# Designing a minibinder against a Campylobacter upsaliensis AMP-binding enzyme

Target sequence: ELGEIEAVLNSHEKIKNSACIFKDDKLIAFYESEEELDLKGFCKQKLPPYMIASSFVRVEKFTLNANGKIDRKILSERA

Starting binder: SAAEVRRLKRRLARLVRNVKRAARERDEEDAERYFSRWTRVAGRLTEIDASRETVRNLRRDFVALGRMLQELEAEAEEEEEEEEED

In silico complex, binder last:
């Protein structure tokens, strides 16, 4: 479940927020942070092996949709 | 044990079918419940069978089911936004 992955990412002291999307048969994790981070090892220690994202993409700030939630359509276009 | 691995794999296969059926019926609540259950059972399986084949198969299913849930949730949000505008 995406919430479990995002909760683990959000536990990182340098991550302000995160959102995962599925595209092209891959799991891509976006994270909001002031700096690039190497998250694969961090996630491997906390998540089952099948939940490890294929790539981690930093954003400075997430765009929100009309409902106040992270706009996943925009993230899918950037992936 | 081998018997437990087989039992968990059978349960996972049923859950995959249940998620797909709920998604076809646009039953987001059931699709979410079945997918959540799938992830718990898959986690148990990897605790006793972490072979590369098992992990690869679980990853393929995780991504496929997750994509279905993601699309279903996106459709429901669009319908809610349209209703609020009306």
């Amino acid at each position: 479940e995406l919430g479990e992955i995002e909760a683990v990412l959000n536990s990182h002291e340098k991550i302000k927020n995160s959102a995962c999307i599925f595209k092209d048969d891959k799991l891509i994790a976006f994270y909001e942070s002031e700096e690039e981070l190497d998250l694969k090892g961090f996630c491997k220690q906390k998540l089952p092996p099948y939940m490890i994202a294929s790539s981690f993409v930093r954003v400075e700030k997430f765009t929100l949709n009309a409902n106040g939630k992270i706009d996943r359509k925009i993230l899918s276009e950037r992936a | 044990s081998a018997a437990e691995v087989r039992r968990l794999k059978r349960r996972l296969a049923r859950l995959v079918r249940n998620v797909k059926r709920a998604a076809r019926e646009r039953d987001e609540e059931d699709a979410e419940r079945y997918f959540s259950r799938w992830t718990r059972v898959a986690g148990r399986l990897t605790e006793i069978d972490a072979s590369r084949e098992t992990v690869r198969n679980l990853r393929r299913d995780f991504v496929a089911l997750g994509r279905m849930l993601q699309e279903l949730e996106a459709e429901a949000e669009e319908e809610e936004e349209e209703e609020e505008e009306d």

All structures and binding effects here are computed, not measured, and may be mistaken.

## Step 1: F35L/W38Y/L58I/A74I

The starting binder is the first reference, the design to beat. Its Phe35 touches target Glu1, Trp38 and Leu58 rest against target Tyr50, and Ala74 has no lasting contact.

If these changes are made, the binder is predicted to bind better, and this version becomes the reference. Binder Leu35 and Tyr38 lack steady contacts, Ile58 stays against Tyr50, and Ile74 reaches target Arg72 and Lys73. Binder Thr39 and Glu77 gain hydrogen bonds. The wider interface may help, although no single change can be credited.

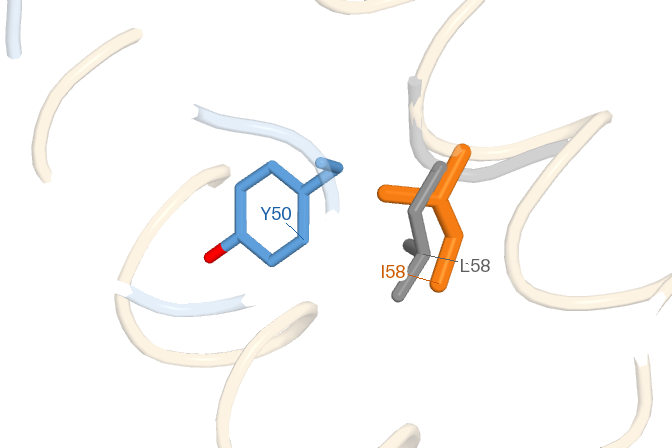
L58I beside target Tyr50, with the old side chain gray, the new one orange and target residues blue. Each close-up shows one of several predicted models, with close polar atoms joined by dashes; the discussion ignores those that don't recur across predictions.

## Step 2: A42L/R59Q/E77L/E80Q

Binder Ala42 and Arg59 contact target Tyr50, and Arg59 hydrogen-bonds to target Ser54 and the Tyr50 and Ile52 backbone. Binder Glu77 and Glu80 bond to target Asn65 and Asn67.

Predicted affinity falls far below the reference. Binder Gln59 keeps only the Ile52 bond, and Leu77 and Gln80 merely graze the asparagines. The thinner polar network is a likely cause.

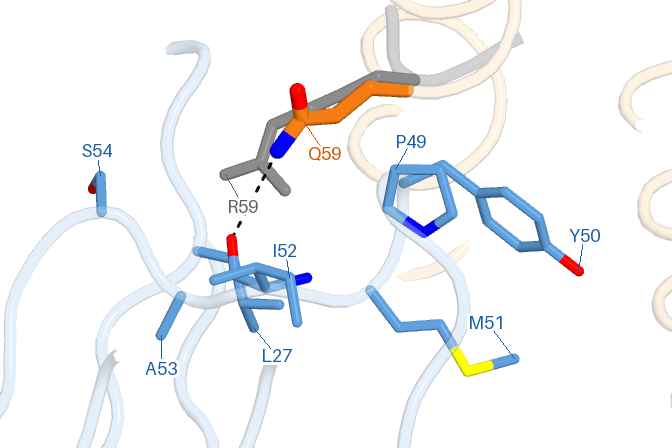
R59Q with target Tyr50, Ile52 and Ser54.

## Step 3: A42I/F62L/E77I/E78S

Binder Phe62 lies against target Ile5, Phe22, Tyr50 and Met51. Binder Ala42 touches Tyr50, Glu77 bonds to target Asn65, and Glu78 forms a salt bridge with target Lys73.

According to the prediction, these changes make the binder worse at holding the target. Binder Leu62 reaches only target Leu2 and Tyr50, and both glutamate interactions vanish. Leucine probably covers this hydrophobic patch less fully than a phenyl ring.

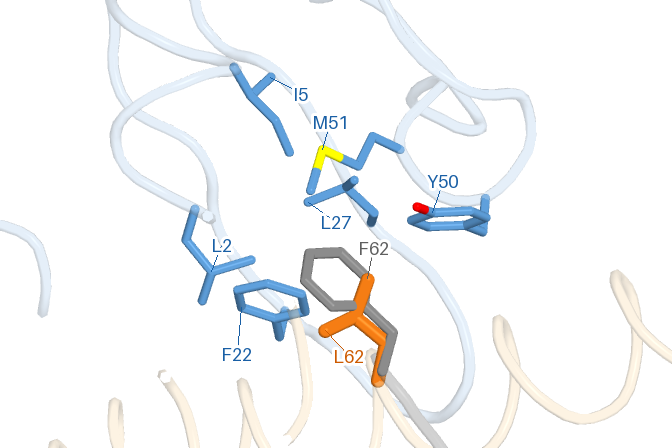
F62L among target Leu2, Ile5, Phe22, Tyr50 and Met51.

## Step 4: A42L/T46K/I74Y/E81H

Binder Ala42 and Thr46 touch target Tyr50, Ile74 meets target Arg72 and Lys73, and Glu81 contacts target Ala66.

If these changes go ahead, the reference is expected to remain much the better binder. No reliable binding arrangement emerges, so crowding by the larger side chains is only a guess.

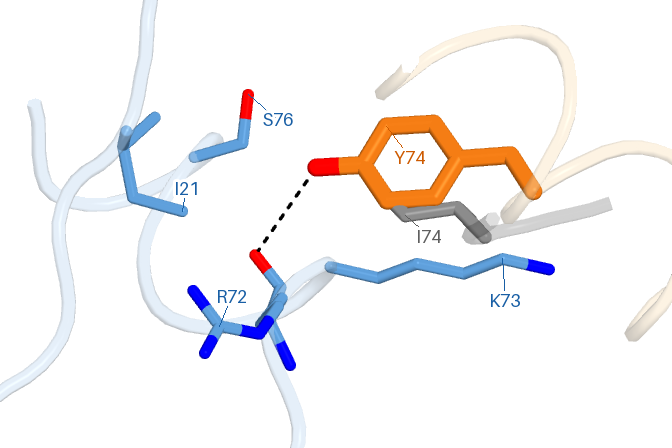
I74Y near target Arg72 and Lys73.

## Step 5: V63A/E80L/E81D/E84D

Binder Val63 contacts target Phe22, Asp25 and Lys26. Binder Glu80 bonds to target Asn67, Glu84 brushes it, and Glu81 touches target Ala66.

With these changes, the binder is predicted to bind far worse. Binder Ala63 falls short of Phe22, the Asn67 bond disappears, and Arg59 shifts its backbone bond from target Tyr50 to Pro49. Loss of nonpolar bulk at position 63 may contribute.

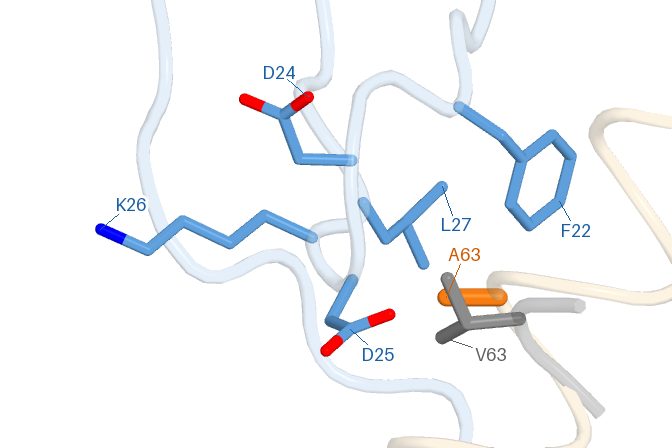
V63A beside target Phe22, Asp25 and Lys26.

## Step 6: G43T/T46S/V55T/V63L

The backbone of binder Gly43 bonds to target Tyr50, which Thr46 also touches. Binder Val55 contacts target Pro49, and Val63 meets target Phe22, Asp25 and Lys26.

Predicted affinity improves, making this the new reference. Binder Thr43 bonds to Tyr50 and adds contact with target Pro48, while Leu63 extends to target Leu27. Better filling at these sites plausibly outweighs the contacts that binder Ser46 and Thr55 give up.

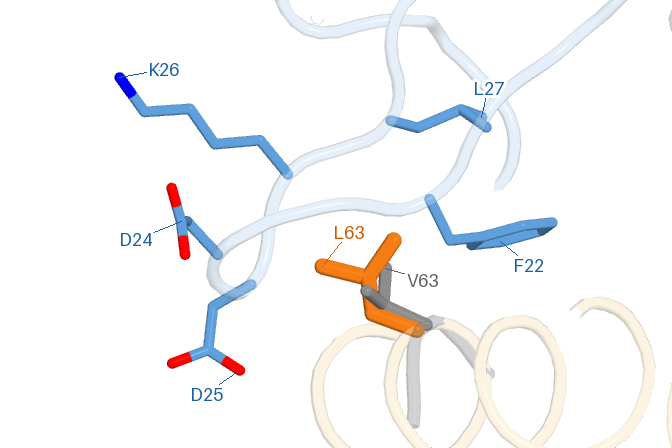
V63L beside target Phe22, Asp25, Lys26 and Leu27.

## Step 7: I58L/R59E/F62A/I74L

Binder Ile58, Arg59 and Phe62 all contact target Tyr50, with Arg59 bonding to its loop. Binder Ile74 rests on target Arg72 and Lys73.

According to the prediction, the binder becomes far worse at holding the target, with no dependable docking position. Glutamate cannot replace arginine as a donor to backbone carbonyls, and alanine lacks the ring, so the core may lose both polar and hydrophobic support.

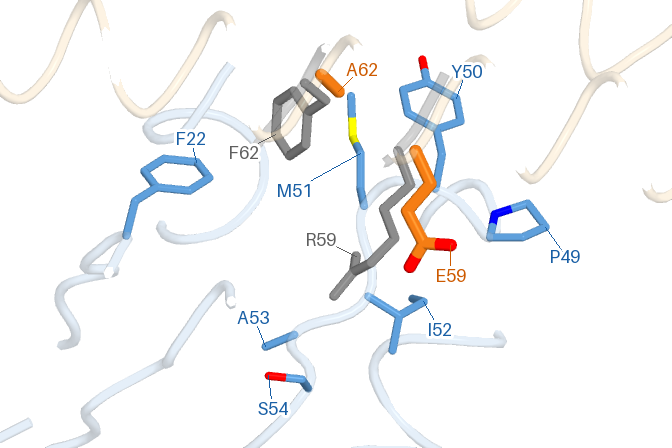
R59E and F62A near target Phe22, Tyr50, Met51 and Ile52.

## Step 8: L35R/A42F/L69Y/E78R

Binder Leu35 and Leu69 touch target Leu2, Ala42 meets target Tyr50, and Glu78 pairs with target Lys73.

If these changes go ahead, the reference should, by prediction, outperform the variant by far. Binder Arg35 gains a salt bridge to target Glu1, but Tyr69 and Arg78 make no lasting contact. Arg78 may be repelled by Lys73, and binder Phe42 may displace Thr39 and Thr43, which both lose packing.

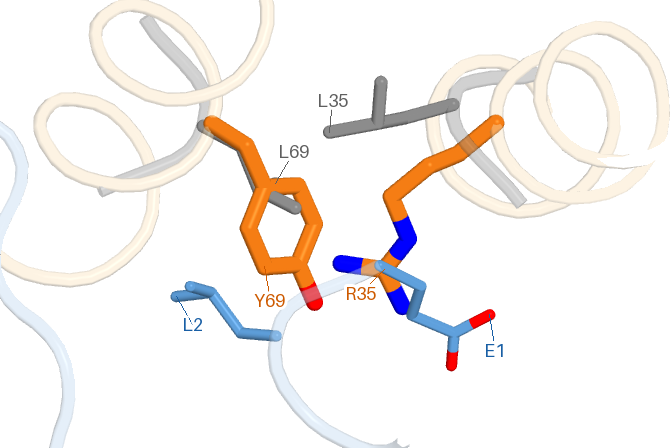
L35R and L69Y near target Glu1 and Leu2.

## Step 9: R67Q/L69S/E77Q/E81L

Binder Arg67, Leu69 and Glu81 touch target Phe22, Leu2 and Ala66, respectively, and binder Glu77 bonds to target Asn65.

With these changes, the binder is predicted to bind about equally well, and the reference stays. Binder Leu81 keeps the Ala66 contact, while the others fade or vanish, suggesting that they contribute little.

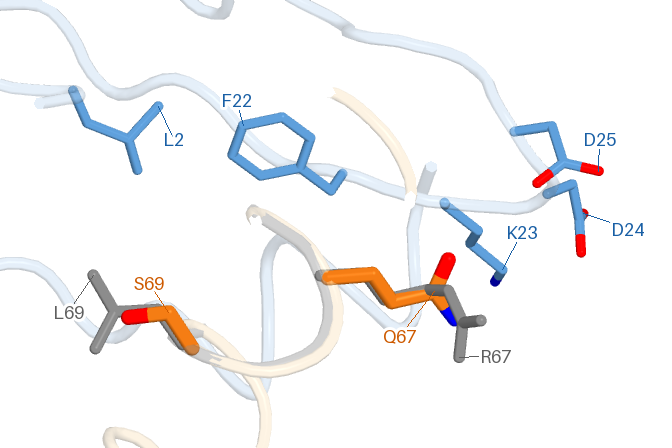
R67Q and L69S near target Leu2 and Phe22.

## Step 10: T39R/I58N/F62H/G66V

Binder Thr39 touches target Met51 and bonds through its backbone to target Tyr50. Binder Ile58 adjoins Tyr50, Phe62 spans the hydrophobic patch, and Gly66 grazes target Leu2 and Phe22.

Predicted affinity drops steeply. Binder Arg39 and Asn58 preserve their predecessors' contacts, but His62 retains only Tyr50. A polar ring probably suits this nonpolar surface poorly.

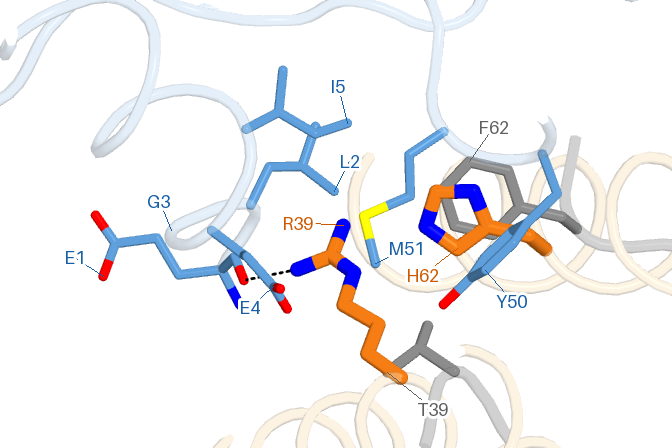
T39R and F62H near target Leu2, Ile5, Tyr50 and Met51.

## Step 11: I58T/R59Q/L69I/E78D

Binder Ile58 touches target Tyr50, Arg59 bonds to its loop, Leu69 contacts target Leu2, and Glu78 pairs with target Lys73.

According to the prediction, these changes weaken the binder's hold. Binder Thr58 and Ile69 keep their contacts and Asp78 keeps the salt bridge, but Gln59 makes no hydrogen bonds. As in step 2, glutamine seems a poor substitute for the longer arginine.

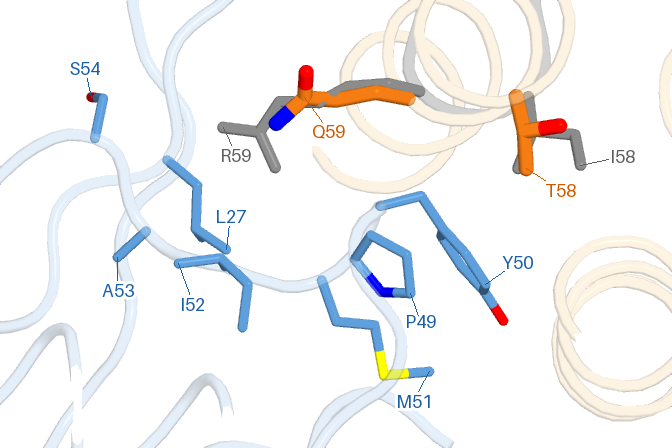
R59Q and I58T beside target Tyr50, Ile52 and Ser54.

## Step 12: L35R/A42F/I58F/E80L

Binder Leu35 touches target Leu2, Ala42 and Ile58 contact target Tyr50, and Glu80 bonds to target Asn67.

If these changes go ahead, the reference is expected to remain the better binder. Binder Arg35 and Phe42 keep their partners, but Phe58 leaves Tyr50, Leu80 loses the bond, and Phe62 loses target Ile5 and Met51. The added rings may disturb the core's fit.

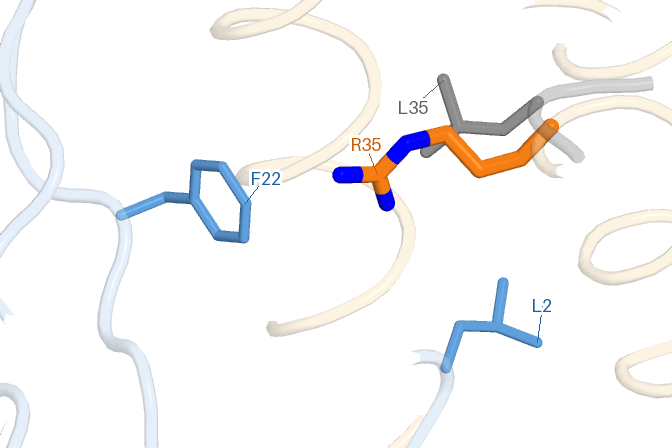
L35R near target Leu2 and Phe22.

## Step 13: L35N/F62M/G66V/E84H

Binder Leu35 touches target Leu2, and Phe62 covers the hydrophobic patch. Binder Gly66 skims target Leu2 and Phe22, and Glu84 skims target Asn67.

With these changes, the binder is predicted to bind much worse. Binder Val66 settles against Leu2 and Phe22, but Asn35 leaves Leu2 and Met62 holds only target Tyr50 and Met51. A flexible chain apparently cannot replace the broad ring.

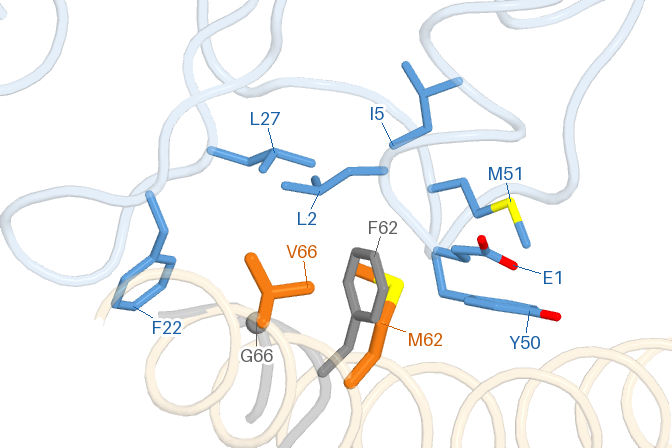
F62M and G66V among target Leu2, Phe22, Tyr50 and Met51.

## Step 14: A42I/F62W/R67E/L69V

Binder Ala42 touches target Tyr50, Arg67 touches target Phe22, and Leu69 touches target Leu2, part of the patch under binder Phe62.

Predicted affinity is greatly diminished. Binder Trp62 trades Leu2 for target Leu27, and Val69 also leaves Leu2. Binder Glu67 bonds to the backbone of target Asp24 but sits near the negative charges of Asp24 and Asp25. Repulsion and excess bulk could both matter.

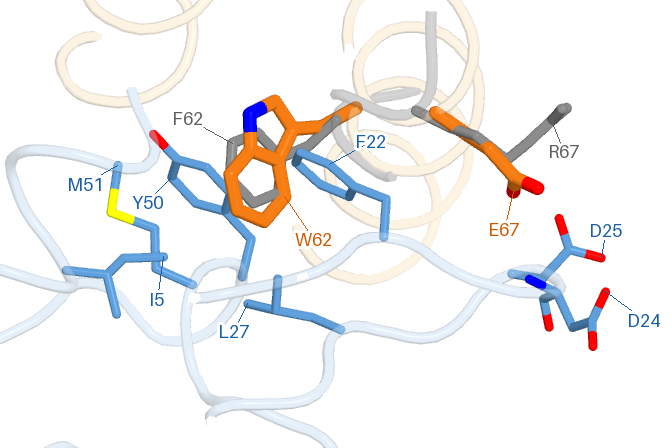
F62W and R67E near target Phe22, Asp24, Asp25 and Tyr50.

## Step 15: T43M/L63W/Q70Y/E78K

Binder Thr43 bonds to target Tyr50, Leu63 nestles between target Phe22 and Leu27, Gln70 bonds to the Phe22 backbone, and Glu78 pairs with target Lys73.

According to the prediction, the binder holds the target far less well and finds no convincing placement. Added bulk and charge reversal are plausible but inseparable causes.

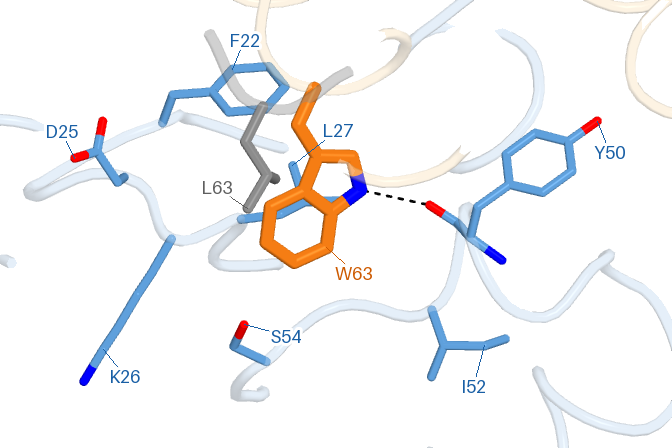
L63W near target Phe22, Asp25, Lys26 and Leu27.

## Step 16: T43R/R59H/G66A/I74E

Binder Thr43 and Arg59 bond to the target's Tyr50 loop, Gly66 brushes target Leu2 and Phe22, and Ile74 contacts target Arg72 and Lys73.

If these changes go ahead, the reference is expected to stay far ahead. The complex is too uncertain to assign contacts, though histidine may be too short to reproduce arginine's bonds.

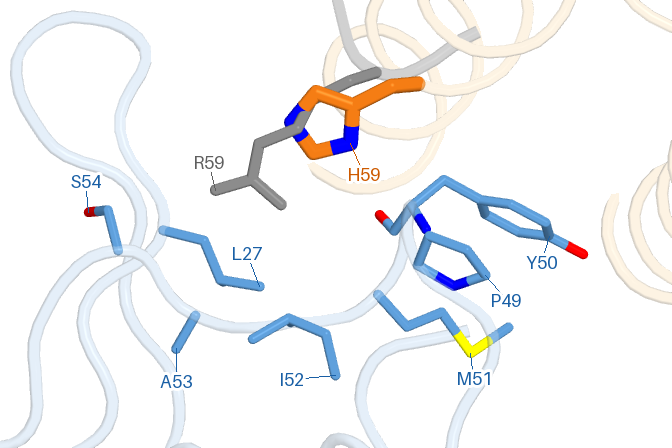
R59H near target Tyr50, Ile52 and Ser54.

## What the target wants

The best design comes from step 6. It carries F35L/W38Y/G43T/T46S/V55T/L58I/V63L/A74I and is predicted to bind far better than the starting binder.

Final sequence: SAAEVRRLKRRLARLVRNVKRAARERDEEDAERYLSRYTRVATRLSEIDASRETTRNIRRDFLALGRMLQELEIEAEEEEEEEEED

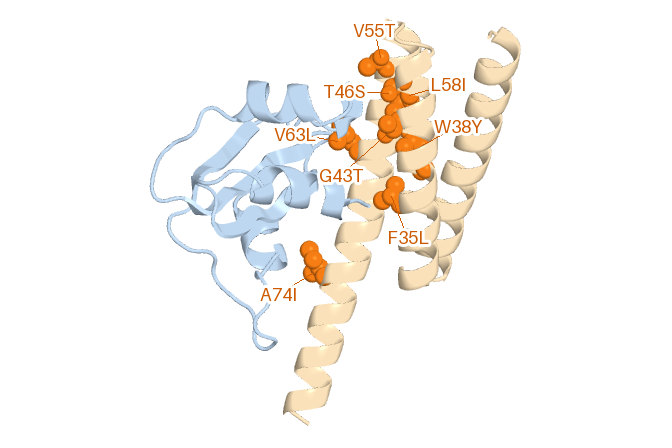
The final complex, with the target pale blue, the binder pale orange and side chains differing from the start as orange spheres.

Because changes always come in groups, preferences at single positions are inferences. The predictions favor enclosing target Tyr50 with a small binder Ala42, a hydrogen-bonding Thr43, a nonpolar Ile58 and a long donor, Arg59. They favor binder Phe62 on the hydrophobic patch of target Leu2, Ile5, Phe22, Tyr50 and Met51, with Leu63 alongside. Farther along the binder helix, Gln70 bonds to the target backbone, Ile74 lies against target Arg72 and Lys73, and acidic Glu78 complements Lys73.

Binder positions 67, 69, 77 and 81 tolerate some change. The predictions argue against replacing binder Arg59 or Phe62, enlarging Ala42 or Gly66, placing a negative charge beside target Asp24 and Asp25, or placing a positive one opposite target Lys73.